Biochemist: A tryptophan on a helix, one of two in the site, is the landmark on our target, a TIGR03792 family protein from an unclassified Synechococcus.

The target sequence is: MSDQPIAIEHLCFRVPPGGQRAFVLQDEQVWGPALHQQPGFLGKEVWLDAEDPELVHLIIRWASHAAWKAFPSEQAEALDRQMRPFYVRLEQAREYQLWQPDLLGEGQA

The starting antibody Fv is: VH: QVQLVQSGAEVKKPGSSVKVSCKASGYTFTEHDISWVRQAPGQGLEWIGGIAPNFDEPNYNAKFQGRVTITVDKSTTTAYMELSSLRSEDTAVYFCARERTVQARSVMDVWGQGTTVTVSS VL: DIQMTQSPSSLSASVGDRVTITCKASQSIADELAWYQQKPGKAPKFLIYAADGRASGVPDRFSGSGSGTDFTLTISSLQPEDFATYFCQQSFSSPYTFGQGTKLEIK

A model of the two together, with the target as the first chain:
Amino acid sequence: MSDQPIAIEHLCFRVPPGGQRAFVLQDEQVWGPALHQQPGFLGKEVWLDAEDPELVHLIIRWASHAAWKAFPSEQAEALDRQMRPFYVRLEQAREYQLWQPDLLGEGQA
Amino acid sequence: QVQLVQSGAEVKKPGSSVKVSCKASGYTFTEHDISWVRQAPGQGLEWIGGIAPNFDEPNYNAKFQGRVTITVDKSTTTAYMELSSLRSEDTAVYFCARERTVQARSVMDVWGQGTTVTVSS
Amino acid sequence: DIQMTQSPSSLSASVGDRVTITCKASQSIADELAWYQQKPGKAPKFLIYAADGRASGVPDRFSGSGSGTDFTLTISSLQPEDFATYFCQQSFSSPYTFGQGTKLEIK
């Protein structure tokens, strides 16, 4: 069992008006297979922004920060190139640590 | 060979405008955003804004909002930056740069040679 | 806006020295930090992405490290061609911001 907390990658993309569905479908086709093969990938959710309909949020769970950082950068760049026609820009990228009560208990004071 | 070639130096009076061009070659123009960055004499770098060429969608640093217009011409693979209401503190070298996304991060991997804009009365 | 503060503002070193330049962000930027080299009269040159990834063609003597707010660029054995000003840049949020620069002079 890992001593590392689950890492959450949050990507916020601006898409062209009305392009949310096309972006989500392309993301599933382009990134889906690659992420499923990557060690430490735990899952992805897609959130449509409630206030700005041009924003699409990707919430990606990783077993650890190291697992996320291990994704080959040349491969990530090639996959992103296939996504470029479907988004205007990446507005924000952030990392979070998932709160896990068991992890605090496992910390052994 | 990826290359960004900018228009030549400009001398302007306060209150006027300047439009700098940035001709891109050696890559598919719509695959990469273009950023504009300036550097005042003896100072650091300041991001002005950028544009997604495929969507003709600019994004500006709020500091320049209302005075800057960034555009592209896809047929000539050229980006433009126009800065209006010029002041002496706008004297700087203006760079265009190609953005590249690496691990979901934007970096500026290729830069133009720079365009010196001098604002003086 | 996220402020990027570099230390030192300038330094002098000899060929073969190990040099360390630091960059501090006003808030956490995770690992979303790039380093650039700029020689006098030239445009900046891209060196490091994601805090520690070397760009293609950048010599191994350049290395980056850090996460959160504190980052370093290290040149392990300084060469004459490394005389330049070095800038860090965050890409965590708009507007992108740069450190004020560190001028490296070769003795």
């Amino acid at each position: 069992m890992s001593d590392q907390p689950i890492a959450i990658e949050h990507l916020c993309f601006r898409v062209p008006p009305g392009g949310q569905r096309a972006f989500v479908l392309q993301d599933e086709q382009v990134w889906g297979p690659a992420l499923h093969q990557q060690p430490g990938f735990l899952g992805k959710e897609v959130w449509l922004d409630a206030e700005d309909p041009e924003l699409v949020h990707l919430i990606i769970r990783w077993a650890s920060h190291a697992a996320w950082k291990a994704f080959p950068s040349e491969q990530a760049e090639a996959l992103d190139r296939q996504m470029r026609p479907f988004y205007v820009r990446l507005e924000q990228a952030r990392e979070y640590q998932l709160w896990q009560p068991d992890l605090l208990g496992e910390g052994q004071a | 060979q990826v290359q960004l070639v900018q228009s030549g130096a400009e001398v302007k009076k306060p209150g006027s405008s300047v439009k700098v061009s940035c001709k891109a070659s050696g890559y598919t123009f719509t695959e990469h955003d273009i950023s504009w960055v300036r550097q005042a004499p003896g100072q650091g770098l300041e991001w002005i804004g950028g544009i997604a060429p495929n969507f003709d969608e600019p994004n500006y640093n709020a500091k320049f909002q209302g005075r800057v217009t960034i555009t592209v011409d896809k047929s000539t693979t050229t980006a433009y930056m126009e800065l209006s209401s010029l002041r002496s503190e706008d004297t700087a070298v203006y760079f265009c740069a190609r953005e590249r996304t690496v691990q979901a991060r934007s970096v500026m991997d290729v830069w133009g040679q720079g365009t010196t804009v001098t604002v003086s009365s | 806006d996220i402020q990027m503060t570099q230390s030192p503002s300038s330094l002098s070193a000899s060929v073969g020295d190990r040099v360390t330049i630091t960059c501090k962000a006003s808030q956490s930027i995770a690992d979303e930090l790039a380093w650039y080299q700029q020689k006098p009269g030239k445009a900046p040159k891209f060196l490091i992405y994601a805090a520690d990834g070397r760009a293609s063609g950048v010599p191994d003597r350049f290395s980056g490290s850090g996460s959160g707010t504190d980052f370093t660029l290290t040149i392990s054995s300084l060469q004459p061609e490394d005389f330049a000003t070095y800038f860090c840049q965050q890409s965590f949020s708009s507007p992108y911001t740069f450190g004020q620069g560190t001028k490296l002079e070769i003795k």

Structural biologist: The structures and binding effects here all come from computation, with nothing measured. HC and LC mark the antibody's heavy and light chains, each numbered sequentially; unmarked residues are the target's.

Biochemist: What is the expected outcome of HC Ala104→Tyr?

Structural biologist: Probably unchanged binding. In CDR-H3, alanine only grazes Glu9, Leu11, Leu90 and Ala93, whereas tyrosine nestles against Leu11, Phe13, Trp31 and Leu90. A ring suits that hydrophobic patch, but HC Glu31 loses contact with Arg81, perhaps offsetting the benefit. The start remains the running best.

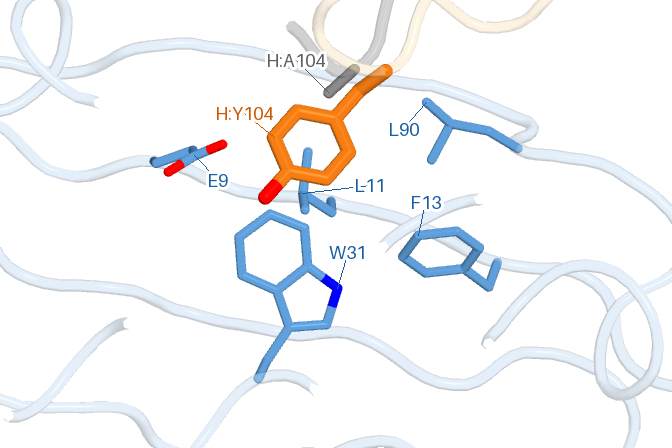
HC Ala104→Tyr beside Leu11, Phe13, Trp31 and Leu90, with the old side chain gray, the new orange and target residues blue. Throughout, dashed lines are the polar contacts of just the one model drawn; only those that persist from model to model count as bonds in the text.

Biochemist: Would HC Arg105→Ile tighten or loosen the grip?

Structural biologist: Neither, by prediction. This CDR-H3 arginine only brushes Trp68, and isoleucine finds no lasting partner, so little seems at stake. Arginine stays.

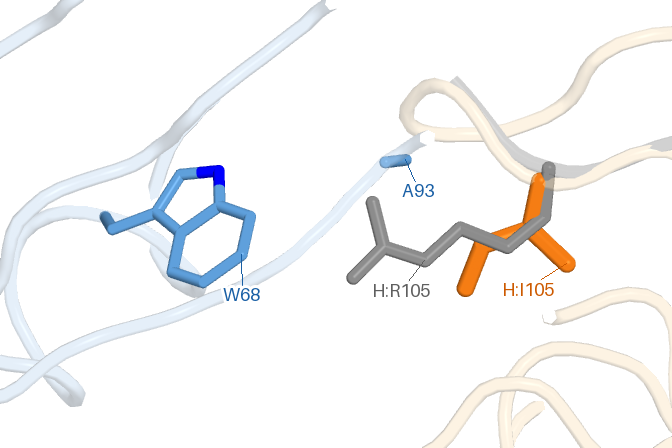
HC Arg105→Ile near Trp68 and Ala93.

Biochemist: Is binding lower or higher after HC Asp33→Thr + HC Asn59→Gln?

Structural biologist: Predicted lower, so neither is kept. HC Asp33 in CDR-H1 forms a salt bridge with Arg84, and HC Asn59 in CDR-H2 rests against Arg89. The candidate cannot be placed reliably on the target, so its contacts are unknown, and either replacement could be responsible.

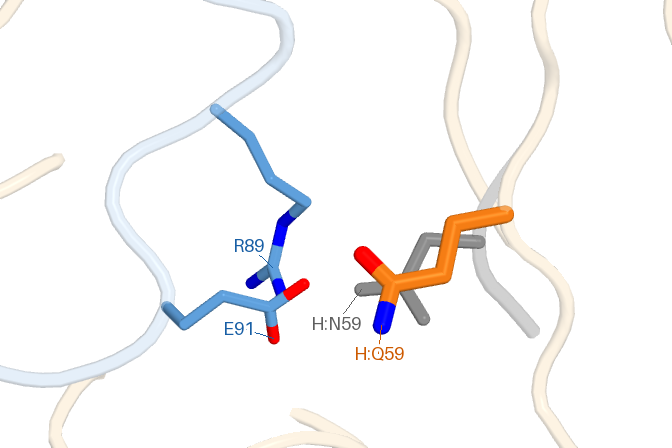
HC Asn59→Gln near Arg89 and Glu91.

Biochemist: True or false: with HC Ala104→Tyr + LC Gly53→Lys, the antibody binds less well than the running best.

Structural biologist: False; it is predicted to bind better, and both carry forward. The tyrosine lies against Leu11, Phe13 and Leu90 and hydrogen-bonds to Asp80. In CDR-L2, lysine just reaches Ser73, where glycine has no stable contact. The antibody shifts, gaining heavy-chain contacts with Arg81 and Pro85, while HC Ala52 eases off Val88 and LC Phe92 leaves Arg94. Since tyrosine alone is neutral, the lysine appears to matter, possibly through that shift.

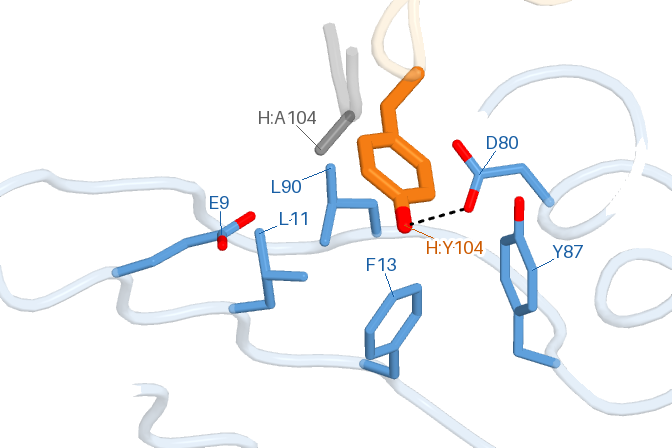
HC Ala104→Tyr among Leu11, Phe13, Asp80 and Leu90.

Biochemist: What's the likely effect of HC Glu31→Asp?

Structural biologist: No real change in computed binding, so glutamate stays. It lies against Arg81 and Pro85, while the shorter aspartate merely skims Arg84. Neighbouring contacts with Arg81 and Pro85 also go, suggesting that this edge of CDR-H1 contributes little.

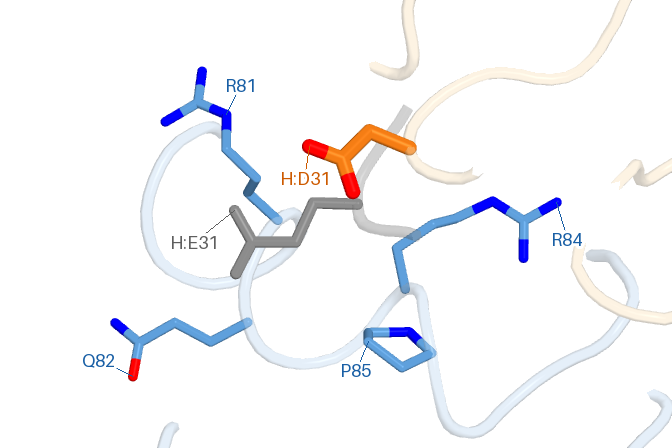
HC Glu31→Asp near Arg81, Arg84 and Pro85.

Biochemist: Where does HC Glu31→Asn + HC Asp33→Gly land relative to the running best?

Structural biologist: On par in the predictions, and it is set aside. Asparagine hardly reaches Arg84, and glycine gives up the salt bridge to it. Elsewhere, some contacts with Arg81 and Pro85 disappear, but HC Asn59 meets Arg89 and HC Tyr104 hydrogen-bonds to Trp31. Either the bridge is dispensable or those gains compensate.

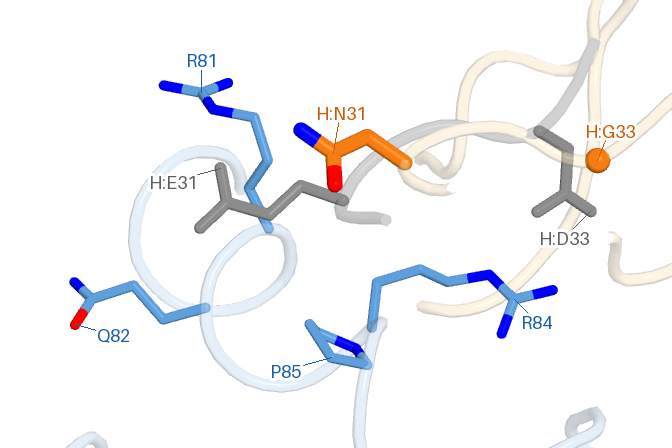
HC Glu31→Asn + HC Asp33→Gly near Arg81, Arg84 and Pro85.

Biochemist: What should we expect from HC Arg100→Gln?

Structural biologist: Diminished binding is expected, so arginine stays. From CDR-H3 it forms a salt bridge with Glu77, which neutral glutamine cannot reproduce. That is a plausible cause, though this candidate has no trustworthy modelled placement to confirm it.

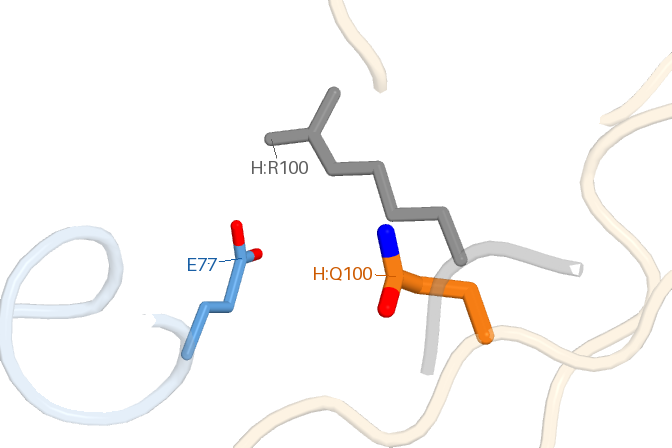
HC Arg100→Gln beside Glu77.

Biochemist: Would HC Ala52→Asn + LC Phe92→Asn tighten or loosen the grip?

Structural biologist: Tighten it, as modelled, making this the running best. In CDR-H2, alanine only grazes Arg84 and Val88, whereas asparagine's amide hydrogen-bonds to the Val88 backbone. In CDR-L3, an unengaged phenylalanine gives way to an asparagine brushing Ala93. The antibody resettles, bringing HC Asn59 onto Arg89 and HC Tyr104 onto Trp31, while CDR-H1 loses contacts with Arg81 and Pro85. The backbone bond is an attractive explanation, but neither replacement is isolated.

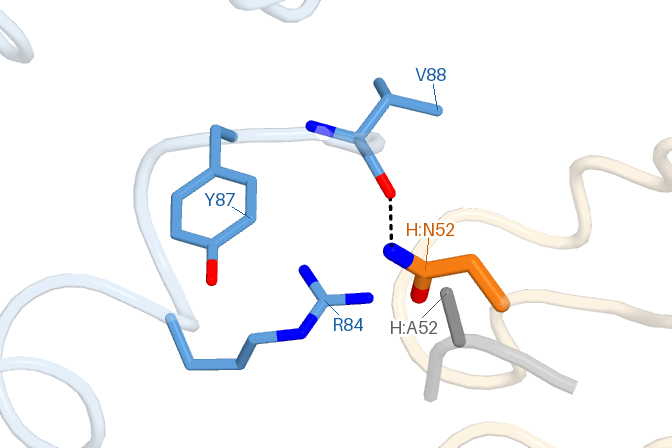
HC Ala52→Asn near Arg84, Tyr87 and Val88.

Biochemist: Is binding lower or higher after HC Asp33→His?

Structural biologist: Far lower, by prediction, so aspartate stays. Histidine trades the Arg84 salt bridge for contact with Tyr87, and the antibody moves. HC Asn52 switches from the Val88 backbone to those of Arg84 and Tyr87, and CDR-H3 loses packing against Asp80 and Leu90. Because glycine is tolerated here in a paired replacement, the ring's bulk may matter more than the missing charge.

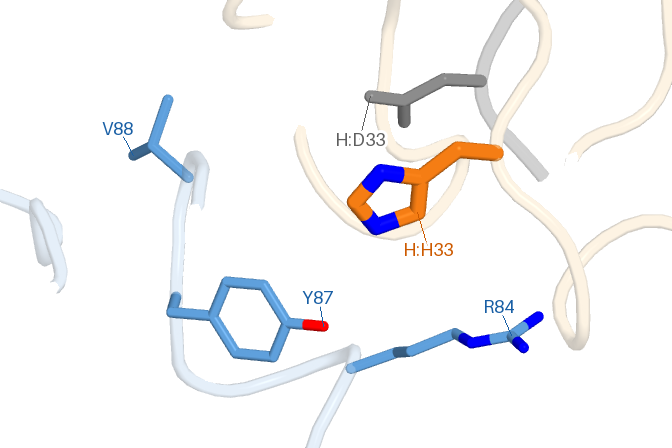
HC Asp33→His near Arg84, Tyr87 and Val88.

Biochemist: True or false: with LC Glu32→Phe, binding falls below that of the running best.

Structural biologist: False; predicted binding improves, and phenylalanine is kept. This CDR-L1 glutamate has no consistent partner, while the ring settles against Leu90 and Ala93, nonpolar strand residues that presumably suit it better than a carboxylate. HC Val102 also gains Ser73 and Glu77, and the LC Ala50 backbone bonds to Lys69, although HC Arg105 and LC Lys53 lose some packing.

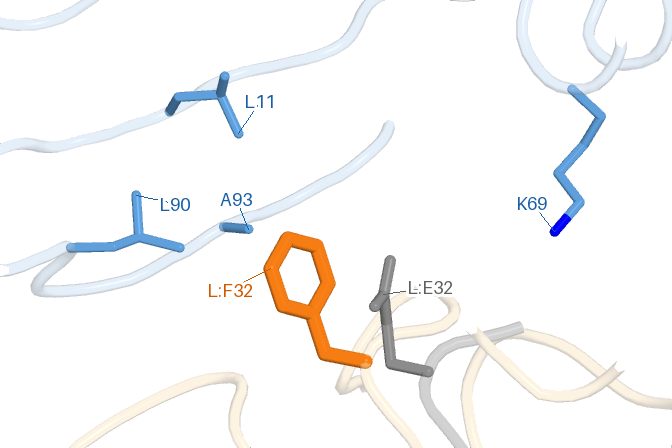
LC Glu32→Phe near Leu11, Lys69, Leu90 and Ala93.

Biochemist: What's the likely effect of LC Ala30→Ile?

Structural biologist: A predicted gain in binding, so it carries forward. Alanine, also in CDR-L1, meets only Glu95; isoleucine spans Trp68, Ala93, Arg94 and Glu95. The larger branched side chain probably buries more nonpolar surface, and contacts elsewhere hold.

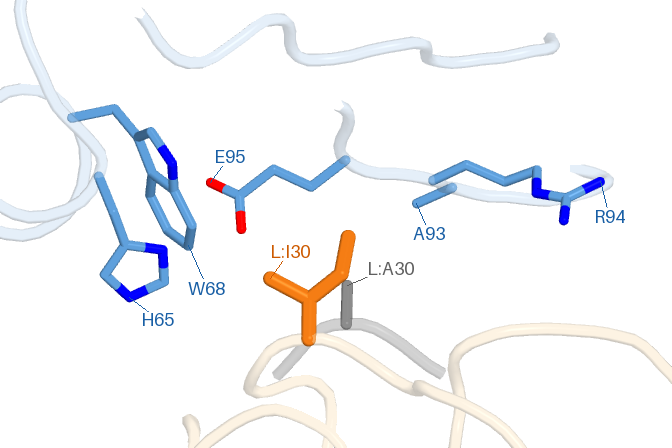
LC Ala30→Ile among Trp68, Ala93, Arg94 and Glu95.

Biochemist: Where does HC Arg105→Tyr + LC Tyr49→Phe land relative to the running best?

Structural biologist: Below it in the predictions, so both are dropped. HC Arg105 now leans on Trp68, whereas tyrosine only skims Lys69. In the light-chain framework, removing the hydroxyl ends a faint contact with Ser73. LC Ser28 gains a hydrogen bond to Glu95, but HC Val102 leaves Ser73, and the backbones of HC Gln103 and HC Tyr104 lose their bonds to Asp80. Either replacement might be unsettling CDR-H3.

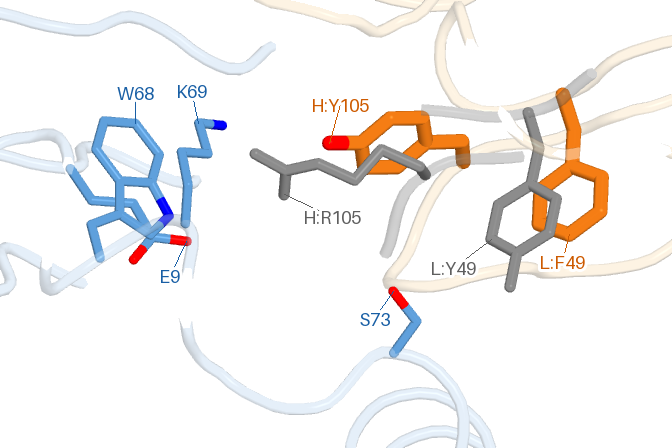
HC Arg105→Tyr + LC Tyr49→Phe near Trp68, Lys69 and Ser73.

Biochemist: What is the expected outcome of HC Tyr104→Thr + LC Ile30→Val?

Structural biologist: Weaker predicted binding, so neither is kept. Tyrosine fits against Leu11, Phe13, Asp80 and Tyr87 and hydrogen-bonds to Trp31; threonine retains only Phe13. Valine keeps most of isoleucine's partners but misses Ala93. The backbone bonds to Asp80 also go. Both smaller side chains probably fill their spaces less well, though their shares cannot be separated.

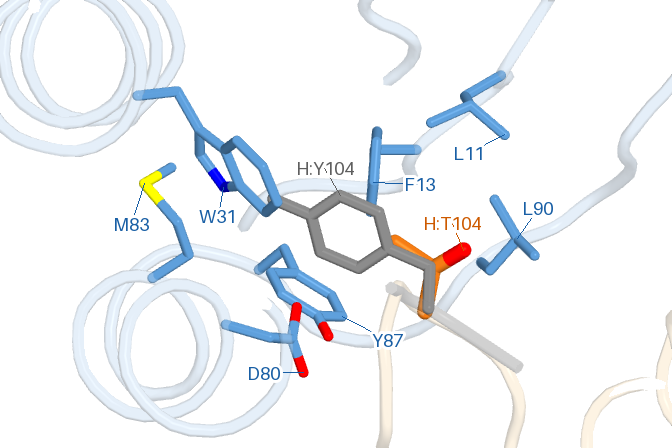
HC Tyr104→Thr among Leu11, Phe13, Trp31, Asp80 and Tyr87.

Biochemist: Would HC Asn54→Leu + LC Phe32→Gln tighten or loosen the grip?

Structural biologist: Loosen it, as modelled, and the running best stands. Leucine firms up a glancing CDR-H2 contact with Pro85, but polar glutamine abandons Leu90 and Ala93. HC Thr101 gains Asp80, while CDR-H3 loses its Ser73 contact and its backbone bonds to Asp80. Losing the ring is a reasonable suspect, given its benefit as a single replacement, but leucine may contribute.

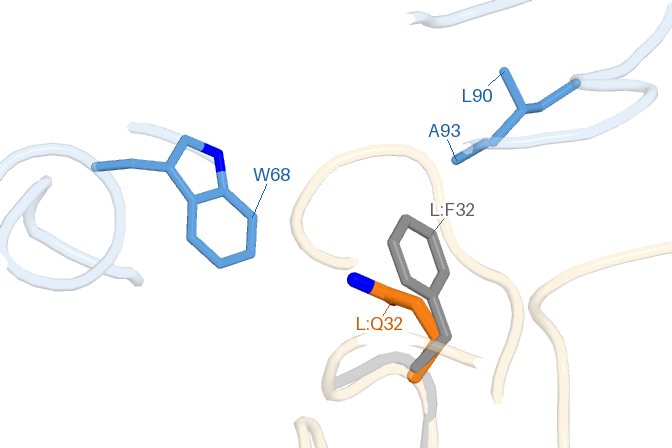
LC Phe32→Gln near Trp68, Leu90 and Ala93.

Biochemist: Is binding lower or higher after HC Val102→Tyr?

Structural biologist: Predicted lower, so valine stays. It sits against Ser73 and Glu77, while tyrosine keeps only Glu77, and the neighbouring backbone bonds to Asp80 vanish again. The ring may be too large for CDR-H3 to lie close along this helix.

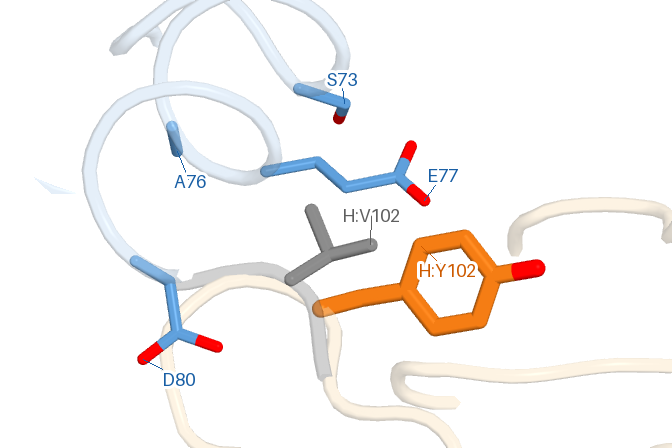
HC Val102→Tyr near Ser73, Ala76, Glu77 and Asp80.

Biochemist: Which candidate is best overall?

Structural biologist: The one with HC Ala52→Asn + HC Ala104→Tyr + LC Ala30→Ile + LC Glu32→Phe + LC Gly53→Lys + LC Phe92→Asn. It is predicted to bind far better than the start, with a confidently modelled interface.

Its sequence is: VH: QVQLVQSGAEVKKPGSSVKVSCKASGYTFTEHDISWVRQAPGQGLEWIGGINPNFDEPNYNAKFQGRVTITVDKSTTTAYMELSSLRSEDTAVYFCARERTVQYRSVMDVWGQGTTVTVSS VL: DIQMTQSPSSLSASVGDRVTITCKASQSIIDFLAWYQQKPGKAPKFLIYAADKRASGVPDRFSGSGSGTDFTLTISSLQPEDFATYFCQQSNSSPYTFGQGTKLEIK

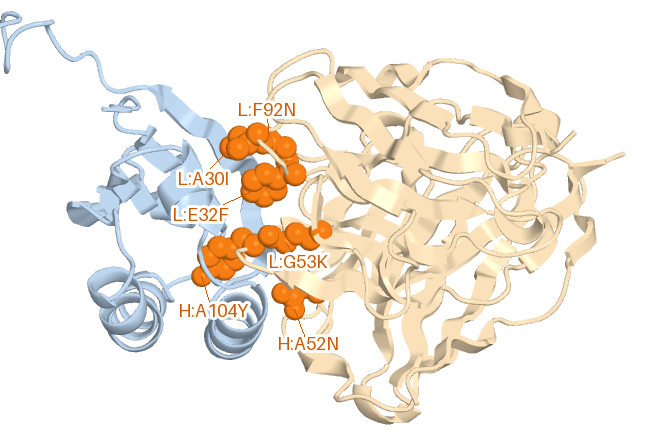
The final complex, with the target pale blue, the antibody pale orange and side chains differing from the start as orange spheres.

Biochemist: So what does this target want from a binder?

Structural biologist: The predictions favor well-filled nonpolar surfaces: an aromatic ring like LC Phe32 on Leu90 and Ala93, and a branched side chain like LC Ile30 beside Trp68. HC Tyr104 covers Leu11 and Phe13 and bonds to Trp31, although its gain appears only alongside LC Lys53. They also favor the paired small amides HC Asn52 and LC Asn92, which in the final model bond to the target backbone around Val88 and Ala93, while HC Phe55 covers Pro16, Pro85 and Tyr87.

Around these, they favor complementary charges: HC Arg100 opposite Glu77, HC Asp33 opposite Arg84, and LC Asp31 and LC Asp52, neither varied here, opposite Lys69. They argue against rings in place of HC Asp33 or HC Val102, against shrinking the hydrophobic anchors, and against replacements that pull the CDR-H3 backbone away from Asp80.